The target is the hyphally-regulated cell wall protein N-terminal domain-containing protein from Candida.

Target sequence: MQFFKSVSLLALAAQAFAGLSQYQFFAKTGNKELDGHGLYYIHEGAAINYYFLANNTETSSASVVTYNDETQEFYYQVNPQIRFVLTVSGGILQLSAGEPLKTSIGDDGIISFNGSELLSVVKSIDDPYGYSKENFAVTVKDDHGGIPISIEARKYESS

Starting minibinder sequence: DEEFMKRQTMAFIEVLEKIERKIVEEMDKRGVSGEEKDAVKELADETFNNLLSEFIAMLKRIMAQ

This is the structural model for those sequences.
Amino acid sequence: MQFFKSVSLLALAAQAFAGLSQYQFFAKTGNKELDGHGLYYIHEGAAINYYFLANNTETSSASVVTYNDETQEFYYQVNPQIRFVLTVSGGILQLSAGEPLKTSIGDDGIISFNGSELLSVVKSIDDPYGYSKENFAVTVKDDHGGIPISIEARKYESS
Amino acid sequence: DEEFMKRQTMAFIEVLEKIERKIVEEMDKRGVSGEEKDAVKELADETFNNLLSEFIAMLKRIMAQ
């Protein structure tokens, strides 16, 4: 039991020692029912994790990701061998093994890439495991339609 | 070289994706419950990450020869 906890803490400490920052993503939108809801990712394929919008505003519902401000890349380090990077593929915001998306964090905390802050949340995108039937997937605007959002990156501090 | 490693890694991922897609298709055909489907997803996530890690480690050993 304590052995598994020690391994997780060691990985987090190594990231903090390297000077990397950790963030959580939250929707910013004029839709009052969705504003402030966290973003989380879940497995949808080998080395593919789609982003979805949580059903609440609890900070614990938002996934933690690492940001390297020198490369301007968000990622999740699964283990020493595997890193999943924030990217868009098929119009879907995801963490995957593909090419990283250069992403800026604005002074207001709103992220942008490809010169845009605009994204959407949409249901029923025909994802492999069918989570989008009940949950909003995060997509680039105009690829799938939906409710427009931007993403606020809030710095995560474990203590 | 790094480009070779990337190409081989992405090719392996494509194989894993094809395998997982067939598993999901079979579950859909059989009408597998949402709970069982979620269990398969969790196992696939863990298993494919482990296989990918082992593949990358193997490639590194071969390239070091």

All structures and effects on binding described here are computed, not measured.

Round 1 applies K37F/S53N to the starting design, the initial template, and is predicted to be severely damaging. On the binder's helix 2, K37 rests against target Y129, while S53 hydrogen-bonds to target N79 and touches target I82. The variant cannot be placed reliably on the target, so its contacts are unknown and the loss cannot be assigned to either mutation.

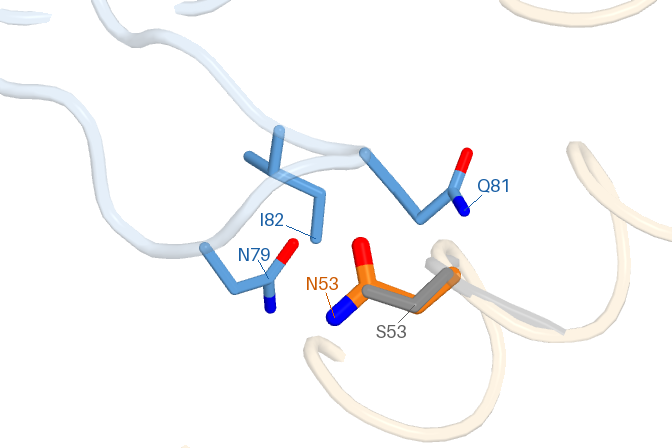
S53N laid onto the template's pose near target N79, Q81 and I82, with the old side chain gray, the new one orange and target residues blue. In every panel, a dashed line is a polar contact in that particular model; the text counts only contacts that most of the models share.

In round 2, E20N/K41M, computed binding goes down sharply. Binder E20, on helix 1, hydrogen-bonds to the target's H43, Y129 and A46 backbone, and binder K41, on helix 2, lies against target H43, Y129 and Y131. No dependable pose emerges for the variant. Asparagine may be too short to keep the glutamate's bonds, but methionine also removes a positive charge, and the effects cannot be separated.

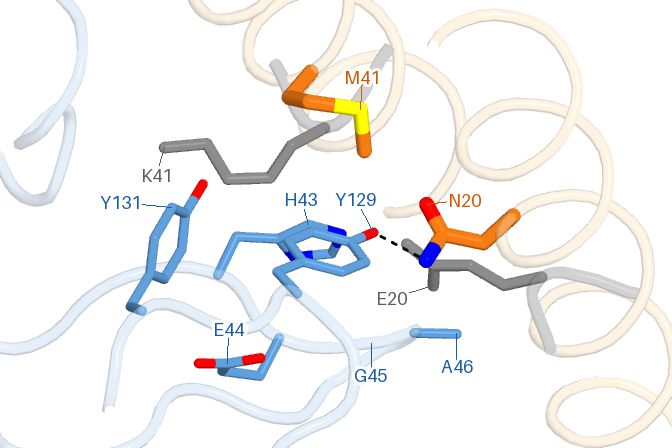
E20N/K41M with target H43, E44, G45, A46, Y129 and Y131.

Round 3, E20M/K41W, is expected to give a much weaker binder. The same two charged residues give way to largely nonpolar ones, and the binding mode is again uncertain. Methionine cannot reproduce the glutamate's hydrogen bonds, and tryptophan may be hard to fit among the rings of target H43, Y129 and Y131.

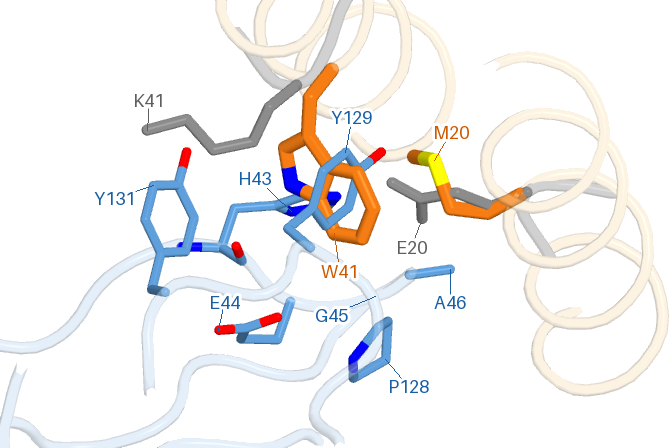
E20M/K41W laid onto the template's pose, with target H43, E44, G45, A46, P128, Y129 and Y131.

D45E/N49S, in round 4, is computed to be highly unfavorable. In the middle of the template's helix 2, D45 hydrogen-bonds to target H43 and N49 leans on target F84. The variant has no trustworthy placement. A longer acid could misalign the hydrogen bond, or the small serine could fall short of the phenylalanine.

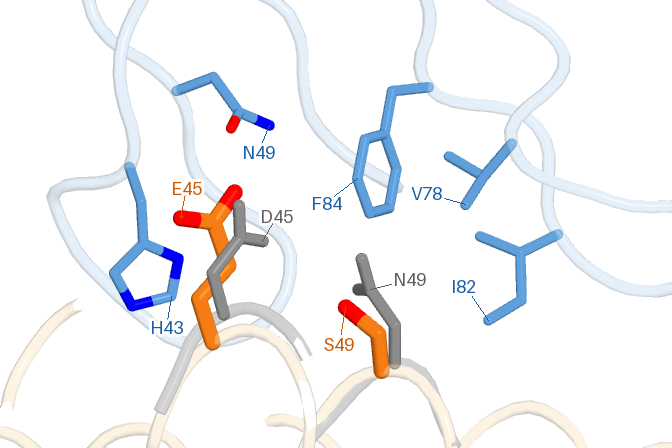
Binder D45E/N49S laid onto the template's pose, with the target's H43, N49, V78, I82 and F84.

Round 5 brings K41Y/D45S, which is predicted to diminish binding greatly. Both original binder residues touch target H43, and K41 also reaches target Y129 and Y131. Altering two neighbors of that histidine at once may undermine the patch, though the modelled complex is too uncertain to show how.

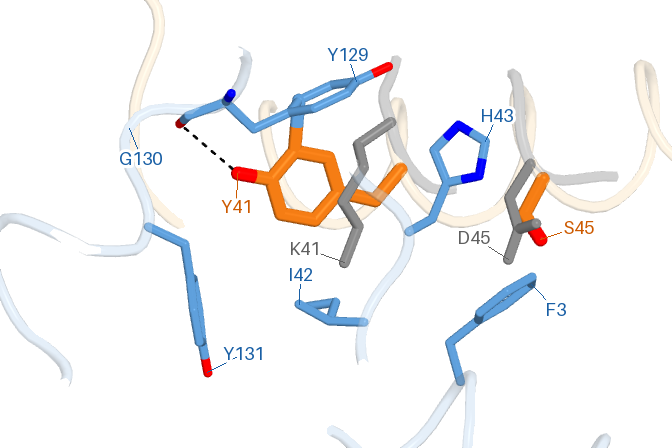
K41Y/D45S with target F3, I42, H43, Y129, G130 and Y131.

With D38P/K60F in round 6, computed binding drops steeply. Binder D38 hydrogen-bonds to target Y131, whereas binder K60 has no lasting contact, and the variant finds no convincing pose. Proline lacks the backbone NH that a helix relies on, so distortion of helix 2 is a plausible cause, although D38P is not tested alone.

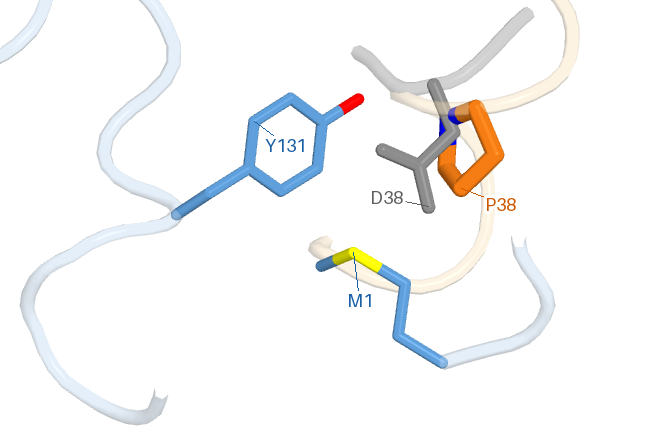
D38P with target M1 and Y131.

Round 7 makes the single mutation K41R, which is predicted to boost binding greatly. The lysine contacts target H43, Y129 and Y131, while the arginine contacts target I42, H43 and Y129. Elsewhere, binder M27 comes to rest on target Y129, and binder D45 loses its hydrogen bond to target H43. Arginine keeps the positive charge and adds reach and a flat guanidinium group, which probably suits this cluster of rings. The variant becomes the template.

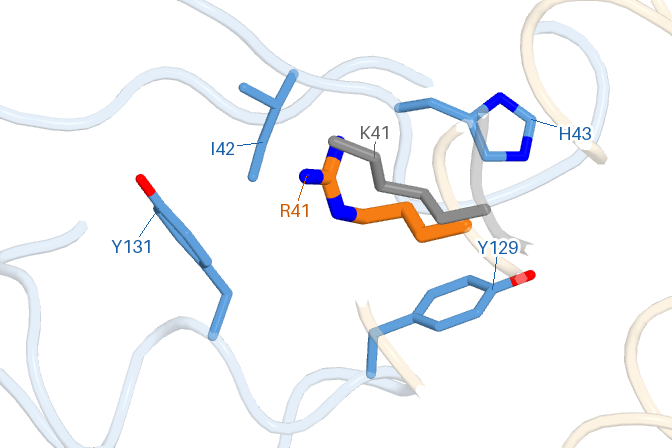
K41R with target I42, H43, Y129 and Y131.

I13F, in round 8, is computed to be unfavorable. On the binder's helix 1, isoleucine sits against target A47, and phenylalanine keeps that contact while also reaching target A97. The contacts do not explain the decline, but they show that touching more of the target need not improve the prediction. The template keeps I13.

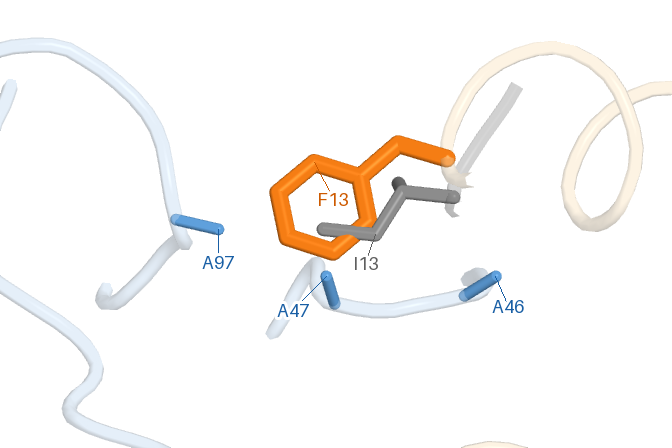
I13F with target A46, A47 and A97.

Round 9, E20Q/A57F, is predicted to be strongly damaging. The glutamine still hydrogen-bonds to the target's H43 and A46 backbone and adds a bond to its E44 backbone, but loses the bond to target Y129. Binder position 57 only grazes target Q81 as either alanine or phenylalanine. Losing the charge or the tyrosine bond may matter, as may adding a large hydrophobic ring with little to cover it.

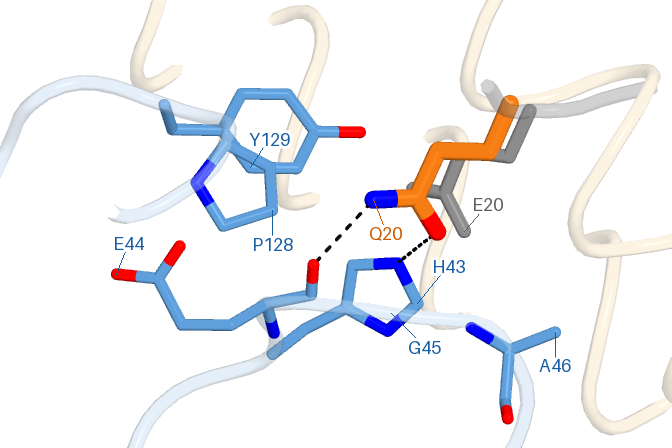
E20Q with target H43, E44, G45, A46, P128 and Y129.

Round 10 introduces G34R/A57K, and computed binding goes up. Binder G34 has no stable contact, but arginine there hydrogen-bonds to the backbone of target Y129 and G130. Toward the other end of helix 2, binder K57 settles against target Q81, which alanine hardly reaches. Long side chains seem to extend the interface to a target loop at each end, though neither mutation can be credited alone. Both join K41R in the template.

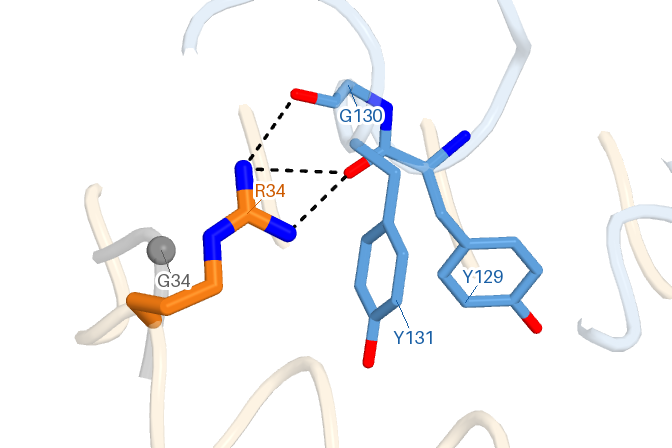
G34R with target Y129, G130 and Y131.

The round 11 variant, E17S/L52D, is expected to be a far weaker binder. Binder position 17 makes only glancing contact before and after. At binder position 52, aspartate stays against target I82, putting a charge where leucine offers a hydrophobic match, which is probably costly. Binder M5, T9 and I13 gain contacts around target Q81 and I82, but binder K57 leaves Q81 and a salt bridge from binder K6 to target E99 is lost.

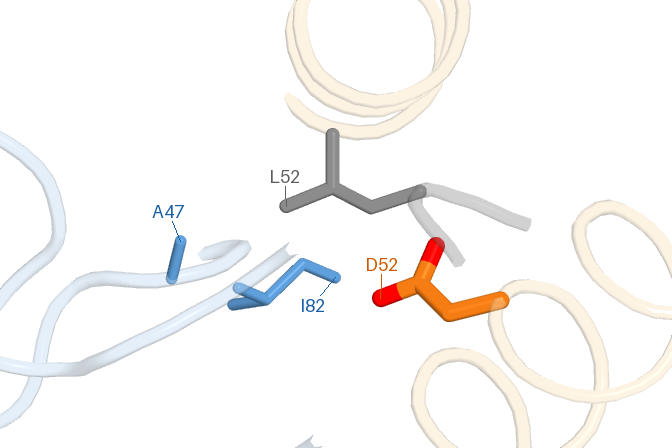
L52D with target A47 and I82.

D38E, in round 12, is predicted to be tolerated, with essentially no change in binding. In this template D38 only brushes target Y131, and glutamate makes no persistent contact. Binder M27 also slips off target Y129. The exact length of the acid appears to matter little, and D38 stays.

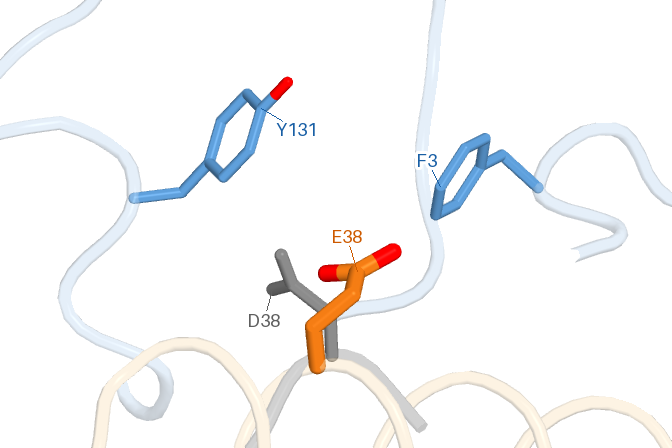
D38E with target F3 and Y131.

Round 13 tests E20T/K37E, which is computed to be very unfavorable. Threonine still touches target Y129 but makes none of the glutamate's hydrogen bonds. Binder position 37 stays against the same tyrosine with its charge reversed. The lost bonds are a likely cause, though the reversal may contribute, and new contacts from binder I13 and L16 to target A46 do not compensate.

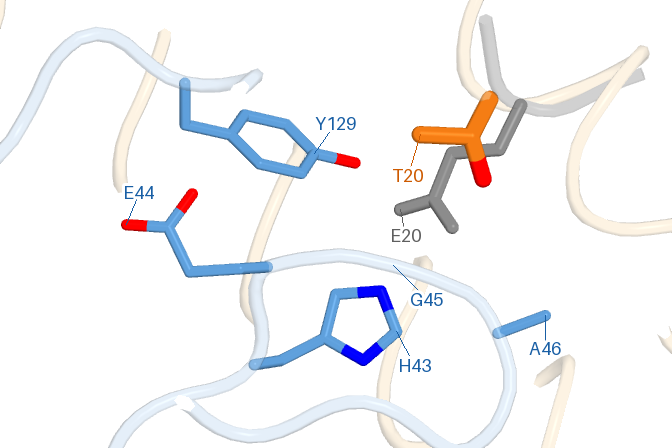
E20T with target H43, E44, G45, A46 and Y129.

With E17T in round 14, computed binding holds about level. Binder E17 skims target A46 and I48, and threonine skims only A46. Binder I13 and L16 gain contact with that alanine, while binder M27 loses target Y129. The glutamate seems to contribute little here, and the template is unchanged.

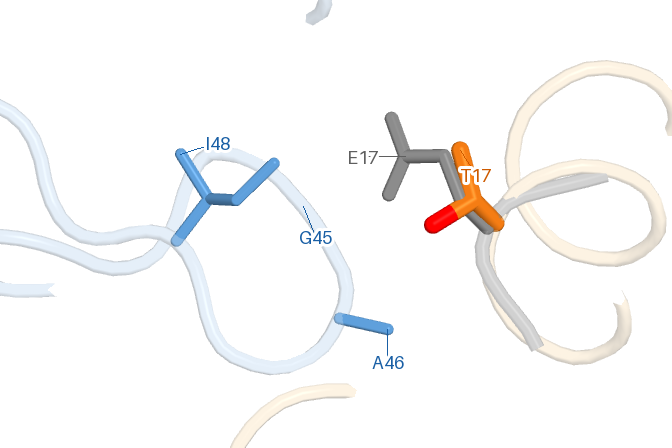
E17T with target G45, A46 and I48.

K6F/E20G, in round 15, is predicted to diminish binding severely. The pair removes both the lysine that forms a salt bridge with target E99 and the glutamate that bonds to target H43, Y129 and A46. No reliable binding mode is found. Glycine may also loosen the binder's helix 1, on top of the lost polar contacts.

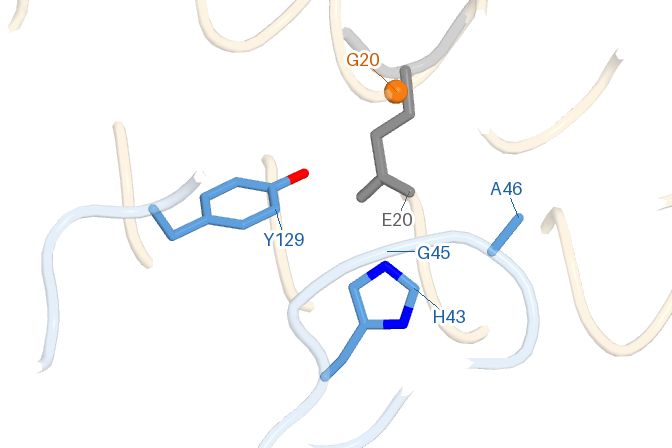
E20G laid onto the template's pose, with target H43, G45, A46 and Y129.

Round 16, E17R/E20S, is predicted to be advantageous. Serine gives up the hydrogen bonds of binder E20 and only lightly meets target E44, G45 and A46. Arginine, however, turns the marginal position 17 into a close contact, bonding to the backbone of target A46 and A47 and lying along target A46 and I48. Binder V24 gains target P128, and binder K6 loses its salt bridge. Since every other pair that replaces E20 fares badly, R17 plausibly supplies an alternative hold on the same loop, though neither mutation is isolated. Both enter the template.

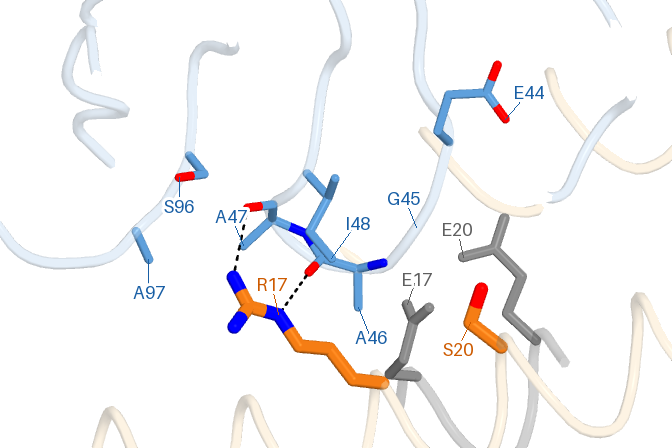
E17R/E20S with target E44, G45, A46, A47, I48, S96 and A97.

In round 17, V24W sends computed binding far down. On the binder's helix 1, valine fits against target P128 and Y129. Tryptophan keeps the tyrosine contact and hydrogen-bonds to its backbone, but loses the proline, and binder M27 no longer touches target Y129. The indole is probably too bulky for this spot. Regained contacts from binder K6 and L16 do not offset the loss, so V24 stays.

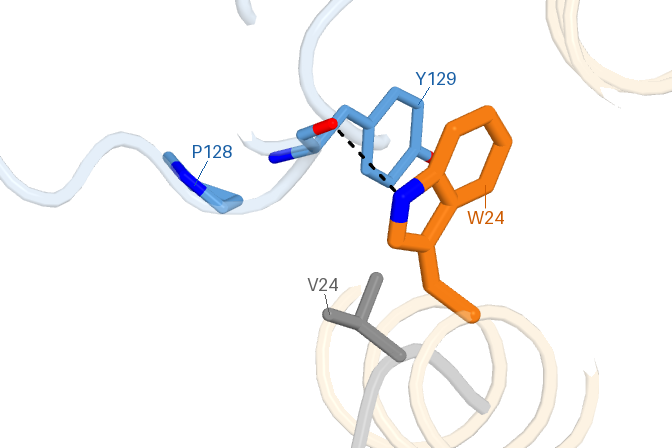
V24W with target P128 and Y129.

Round 18, V24L/L52Y, is expected to yield a weaker binder. Leucine keeps the valine's contacts with target P128 and Y129, although binder M27 again loses that tyrosine. Binder Y52 spreads beyond target I82 to target A47, F84 and A97. The contacts give no clear explanation; crowding at position 24 and burial of the new hydroxyl are both possible. Neither mutation is kept.

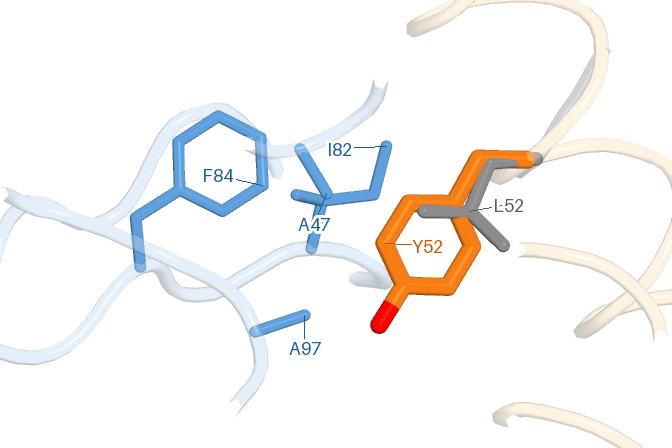
L52Y with target A47, I82, F84 and A97.

The best design overall is the round 16 variant, which carries E17R/E20S/G34R/K41R/A57K. It is predicted to bind far better than the starting design, and its interface is modelled with confidence.

Final sequence: DEEFMKRQTMAFIEVLRKISRKIVEEMDKRGVSREEKDAVRELADETFNNLLSEFIKMLKRIMAQ

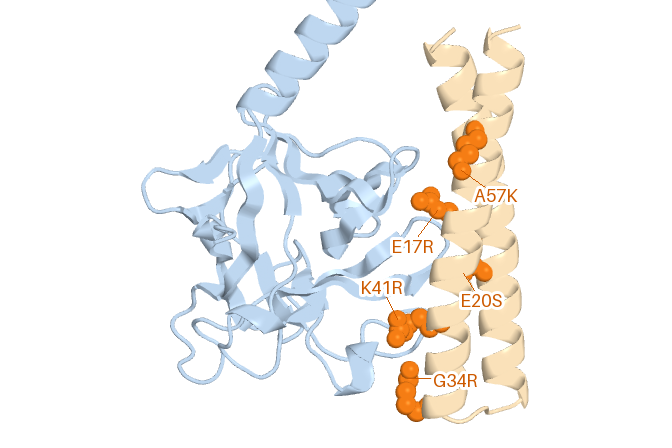
The whole final complex, with the target pale blue, the binder pale orange and the side chains that differ from the start as orange spheres.

The predictions favor a binder that holds three patches of this target. At the patch formed by target H43, Y129 and Y131, they favor arginine at binder position 41, the only single mutation with a large computed gain. Around it, a compact V24 meets target P128 and Y129, and M27 rests on that tyrosine while R34 bonds to its backbone. Binder D38 and D45 hydrogen-bond to target Y131 and H43 in the final model, and glutamate is tolerated at 38.

At the target's A46 and A47 loop, the favored designs offer a hydrogen bond to the backbone, from either binder E20 or R17 paired with S20, with hydrophobic I13 and F48 alongside. At target Q81, I82 and F84, they place binder L52 on the isoleucine and N49 on the phenylalanine, with S53, I56 and K57 around the glutamine.

The predictions argue against tryptophan at binder position 24, phenylalanine at 13, and replacing E20 without R17 present. On the less direct evidence of paired mutations, they also discourage aspartate or tyrosine at 52, uncharged residues at 41, changes to D45 and proline within helix 2. Extra bulk and extra contacts do not reliably raise computed binding; every improved variant here includes a long, positively charged side chain that reaches the target's rings or loop backbone.